# Shaping a nanobody against a Streptomyces response regulator

Our starting design is a nanobody of 120 residues, sitting against a response regulator transcription factor from Streptomyces, possibly just one domain of it. The structures and binding changes we will discuss are computed predictions rather than experimental observations.

Here is the target: MDHPPVIDEVELRILRLLCEGLGEAAIGRRVGLGHRTVQRRMRNLMTRWQVSGRVALGARAQELGLLSASGKG

And here is the starting nanobody: QVQLQESGGGSVQAGGSLRLSCVASGSIIEVPRMDWYRQAPGKQRELVAGITSDGSTKYGDFVKGRFTISRDNAKNTVYLQMDSLKPEDTAVYYCAAVVRGSNGNYYQYWGHGTQVTVSS

Numbering is sequential along each chain, with no antibody scheme applied. The nanobody's CDR3 lies along the target's N-terminal stretch, from H3 to E9, and reaches L12 and L66. CDR1 and CDR2 meet target E63 to L66, where a helix gives way to a loop. Binder K58 forms a salt bridge with target E63, and binder R100 forms one with target E9.

Every mutation is in the binder. We compare each trial with the reference, the best design up to that point.

## 1. Y109M

We begin in CDR3, where Y109 rests against target H3. With methionine here, the design ranks worse. M109 still meets H3, and contacts even appear elsewhere, including binder V2 with target M1. Perhaps a flat ring suits the histidine better than a flexible chain does. We keep tyrosine.

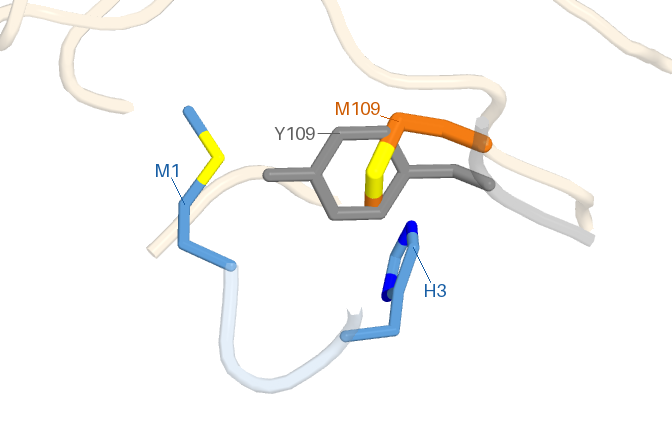
Y109M near target M1 and H3, with the old side chain gray, the new one orange and target residues blue. Dashes in these pictures mark polar contacts in a single prediction; the text follows the consensus of the predictions, so the two can differ.

## 2. P32Y

P32, in CDR1, sits against target G65 and L66. Put tyrosine in its place and computed binding goes down sharply. The model cannot place this variant reliably, so we have no new contacts to read. A compact proline plausibly fits close to the target's backbone and steadies CDR1, where tyrosine may be too large. Proline stays.

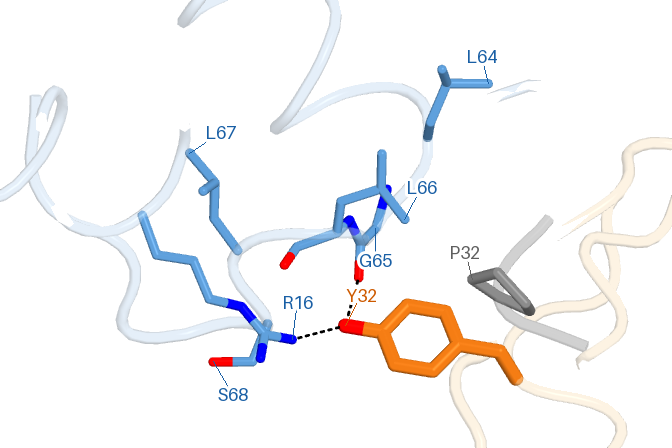
P32Y beside target residues L64 to S68 and R16.

## 3. S53I

Now to CDR2, where S53 has no lasting contact with the target. Isoleucine leaves predicted binding about the same. It only grazes target S68, probably burying too little surface to matter, and we leave it behind.

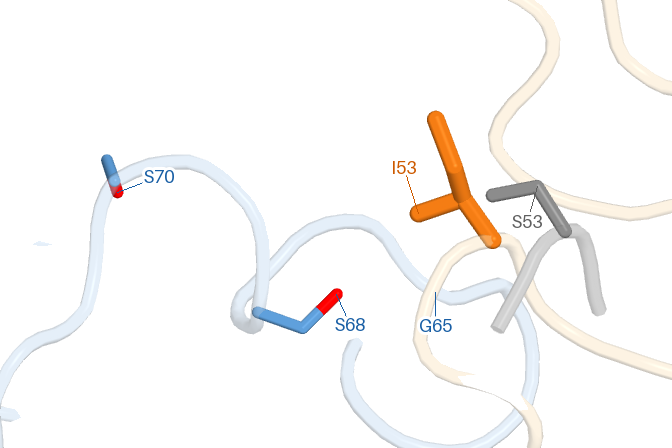
S53I with target G65, S68 and S70.

## 4. S53R, S102P and N105Y

Of these residues, only N105 in CDR3 engages the target consistently, touching D8 and hydrogen bonding to the backbone of E9. The combination is expected to be a much weaker binder. R53 and P102 find no regular partner, while Y105 lies against target P5 and D8 without the hydrogen bond. Proline might distort CDR3, or tyrosine might crowd it, but we cannot separate the effects. None is kept.

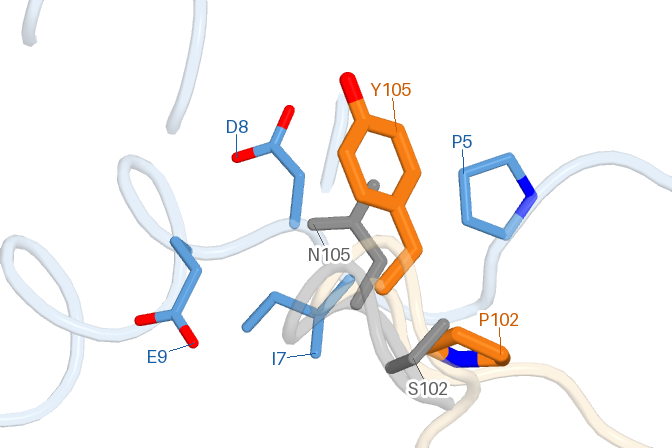
N105Y and S102P near target P5, I7, D8 and E9.

## 5. Y106K

Look at Y106, in CDR3. Its backbone hydrogen bonds to the backbone of target V6 and I7, and its ring lies against I7, L12 and L66. Lysine brings a large predicted loss, and no trustworthy binding arrangement emerges. The likely trouble is that we have removed a broad ring and offered a charge to a hydrophobic patch. The reference stands.

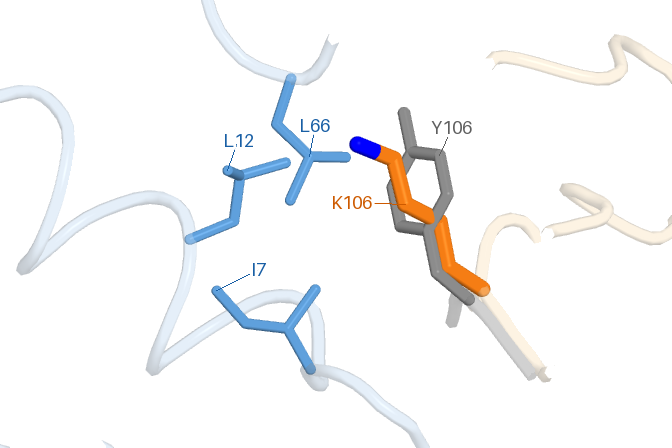
Y106K, with the variant laid onto the earlier design's pose, beside target I7, L12 and L66.

## 6. E30I

E30, in CDR1, makes no persistent target contact. Swapping its charge for a hydrophobic side chain leaves the ranking essentially unchanged. I30 does not engage the target either, which probably explains the indifference. We retain glutamate.

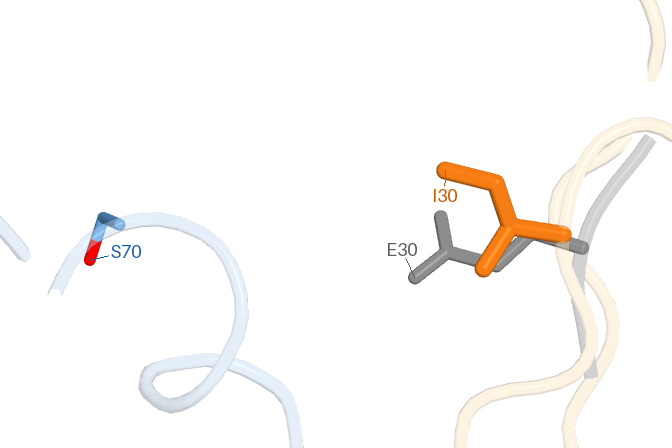
E30I with target S70.

## 7. T52I

T52, in CDR2, leans against target G65. The isoleucine variant is predicted to bind more tightly. Its partner is still G65, so the gain presumably lies in the quality of the fit. Glycine leaves its backbone accessible, and a larger nonpolar side chain may cover it better without burying a hydroxyl. T52I enters the reference.

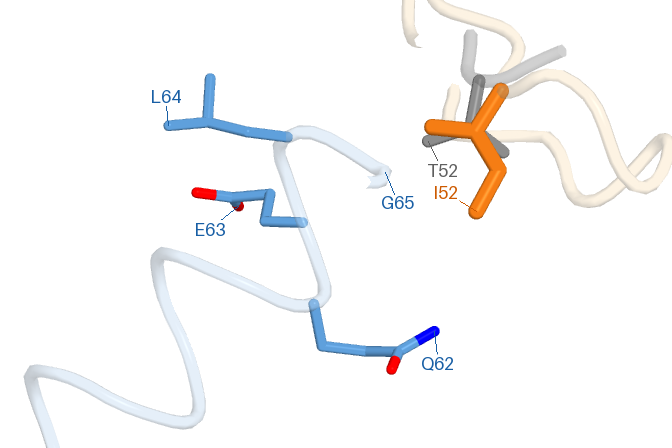
T52I beside target Q62, E63, L64 and G65.

## 8. V98L

V98, at the base of CDR3, just brushes target L64. When we lengthen it to leucine, computed binding goes up. L98 now reaches V6, L64 and L66, hydrophobic residues from both ends of the target chain. The extra reach seems to fill space that valine leaves open. We carry V98L forward alongside T52I.

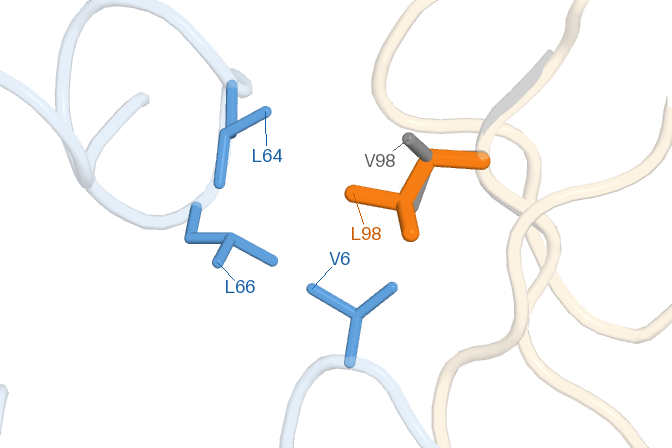
V98L with target V6, L64 and L66.

## 9. R33S, L98G and N105Q

R33, in CDR1, hydrogen bonds to the backbone of target E63 and touches L64. L98 meets V6, L64 and L66, while N105 now touches P5 as well as D8 and bonds to the E9 backbone. Mutated together, they give a design that ranks far worse, with no dependable placement on the target. Stripping back the side chains at 33 and 98 could hollow out the interface, though no single mutation can be blamed. We discard the set.

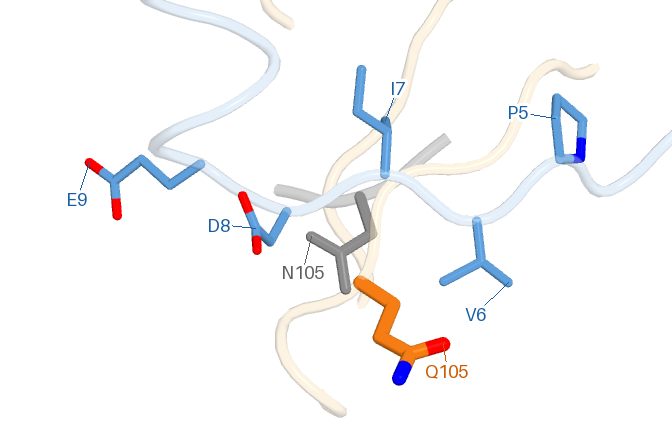
N105Q beside target residues P5 to E9.

## 10. Y106F

We return to Y106 and its contacts with target I7, L12 and L66, this time removing only the hydroxyl. Computed binding holds about level. F106 preserves those contacts and the backbone bonds to V6 and I7. Taken with the lysine result, this suggests that the ring matters and the hydroxyl is dispensable. The reference keeps tyrosine.

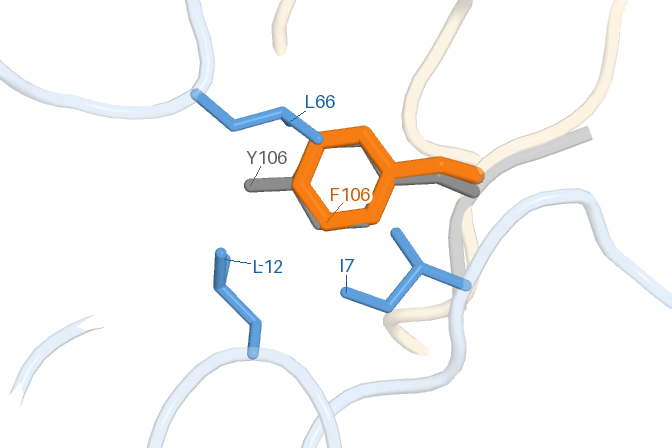
Y106F with target I7, L12 and L66.

## 11. I52T, S53I and L98M

Here I52 rests on target G65, S53 skims S68, and L98 sits among V6, L64 and L66. The triple mutant is predicted to bind much more weakly. Yet T52 and M98 keep the same partners, and I53 merely drifts out of contact, so the contacts hardly explain the size of the drop. Undoing T52I probably contributes, and methionine may fit less snugly than leucine, but that mutation is not isolated. We adopt none of them.

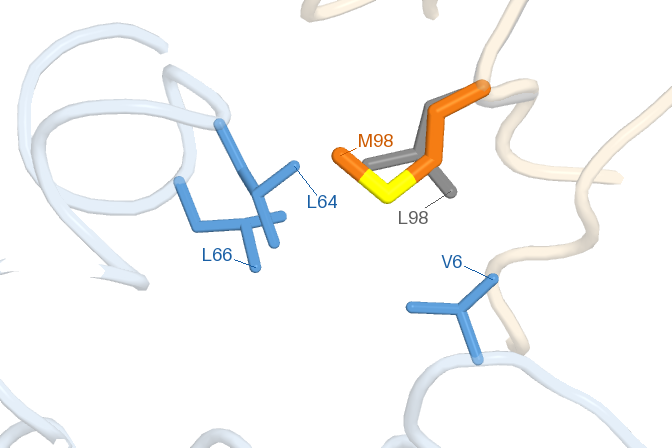
L98M with target V6, L64 and L66.

## 12. Y107R

Y107, in CDR3, lies along target H3, P4 and P5. With arginine, we expect a weaker binder. R107 hydrogen bonds to the H3 backbone and still touches P5, but the P4 contact goes, as does binder N105's bond to target E9. Aromatic rings stack well against prolines, and the new hydrogen bond apparently cannot make up for that surface. Tyrosine remains.

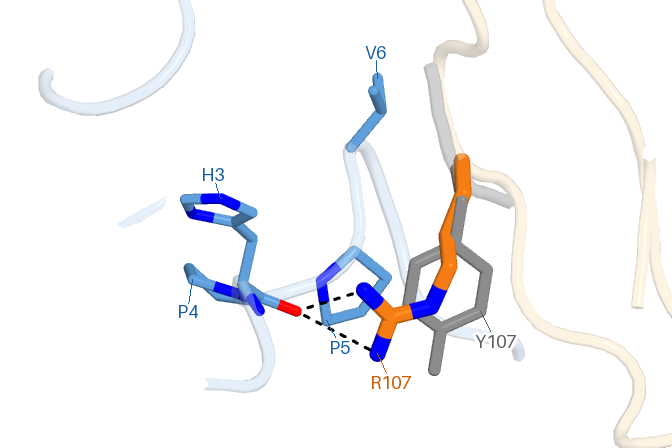
Y107R beside target H3, P4, P5 and V6.

## 13. E30D

This time we shorten E30, which has no regular target partner, while preserving its charge. There is no appreciable predicted change. D30 also stays clear of the target, consistent with a position outside the interface, and the mutation is not retained.

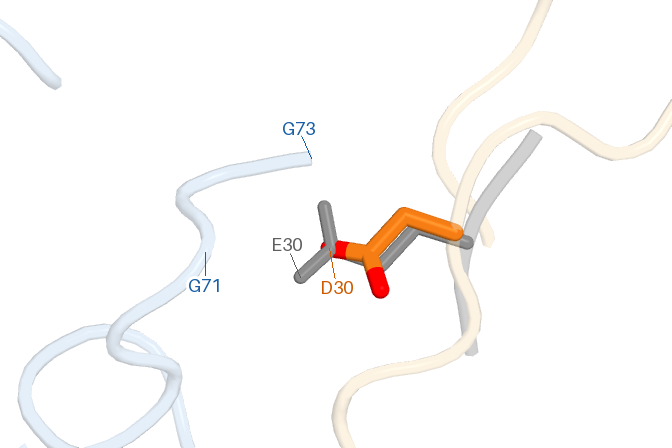
E30D with target G71 and G73.

## 14. N105T

Now N105 changes alone. It touches target P5 and D8 and hydrogen bonds to the E9 backbone. The threonine variant ranks about the same. T105 keeps P5 and D8 but loses the bond, while the backbone of binder Q108 gains one to target H3. Either the E9 bond is worth little or the new one compensates, so we should hesitate to blame its loss for earlier results. We stay with asparagine.

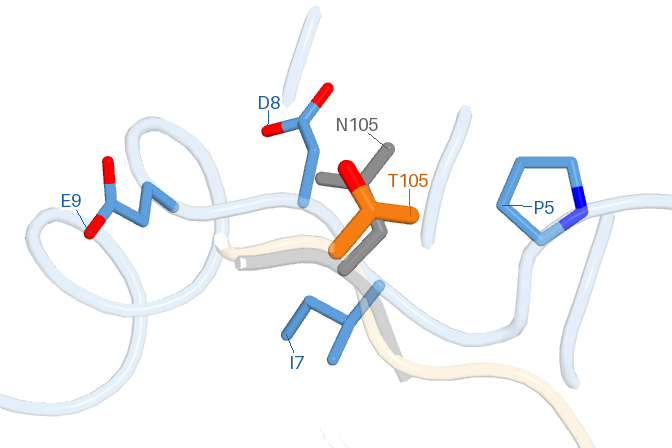
N105T near target P5, I7, D8 and E9.

## 15. G104R, Y106F and Q108W

These mutations all fall in CDR3. G104 lightly touches target E9, Y106 occupies the I7, L12 and L66 patch, and Q108 makes glancing contact with H3 and V6. Together they give a predicted gain.

R104 lies against E9, a sensible match of charges, although no salt bridge is identified. F106 keeps the tyrosine's contacts, and W108 settles against V6 and L64, extending the hydrophobic coverage. Since Y106F alone is neutral, the benefit probably comes from R104, W108 or both. The whole set enters the reference.

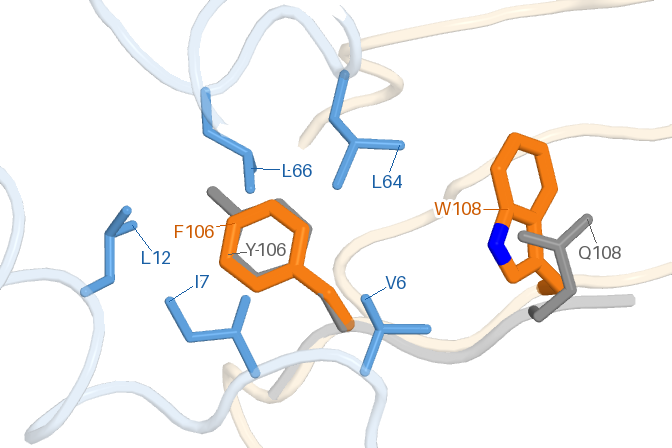
Y106F and Q108W with target V6, I7, L12, L64 and L66.

## 16. L98P

Here we put proline in place of L98, which contacts target V6, L64 and L66. Computed binding goes down steeply. P98 retains only a faint touch on V6, and binder N105 loses target P5. A salt bridge appears between binder E30 and target R16 without rescuing the design. Proline probably leaves a gap and may also disturb the backbone at the base of CDR3. Leucine stays.

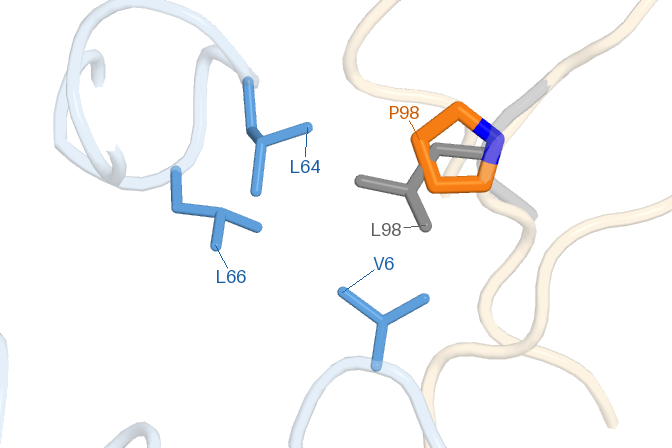
L98P with target V6, L64 and L66.

## What this target wants

The best design comes from trial 15 and carries T52I, V98L, G104R, Y106F and Q108W. It ranks far better than the start, and its predicted interface is a confident one.

Here is its sequence: QVQLQESGGGSVQAGGSLRLSCVASGSIIEVPRMDWYRQAPGKQRELVAGIISDGSTKYGDFVKGRFTISRDNAKNTVYLQMDSLKPEDTAVYYCAALVRGSNRNFYWYWGHGTQVTVSS

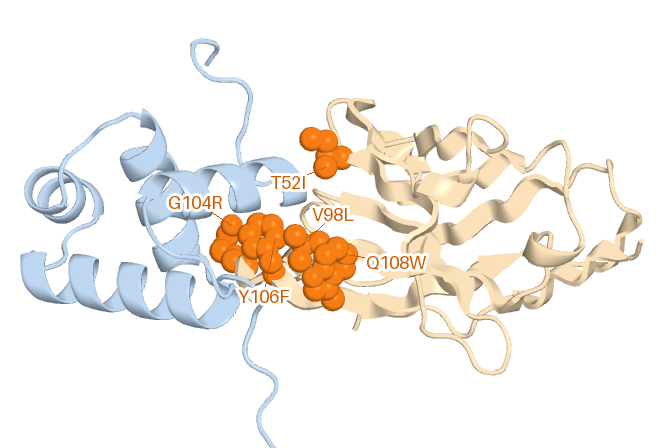
The final complex, with the target pale blue, the binder pale orange and side chains that differ from the start as orange spheres.

The predictions favor close hydrophobic coverage of target V6, I7, L12, L64 and L66. That means leucine at binder position 98 and an aromatic ring at 106, whose backbone pairs with target V6 and I7. Tryptophan at 108 and arginine at 104, beside target E9, are favored as part of a combination. Around target G65, the model prefers compact proline at 32 and nonpolar isoleucine at 52. Toward the target's N-terminus, it prefers tyrosine to the alternatives tried at 107 and 109.

Binder R33 and K58 hold target E63 through a backbone hydrogen bond and a salt bridge, though neither is tested alone. Position 105 accepts asparagine or threonine, and the single mutations at 30 and 53 make little difference.

What the predictions advise against is a charge at 106, a bulky ring at 32, or a side chain at 98 that falls short of the hydrophobic patch. In these trials, a new polar contact at the edge does not repay the loss of a close nonpolar fit.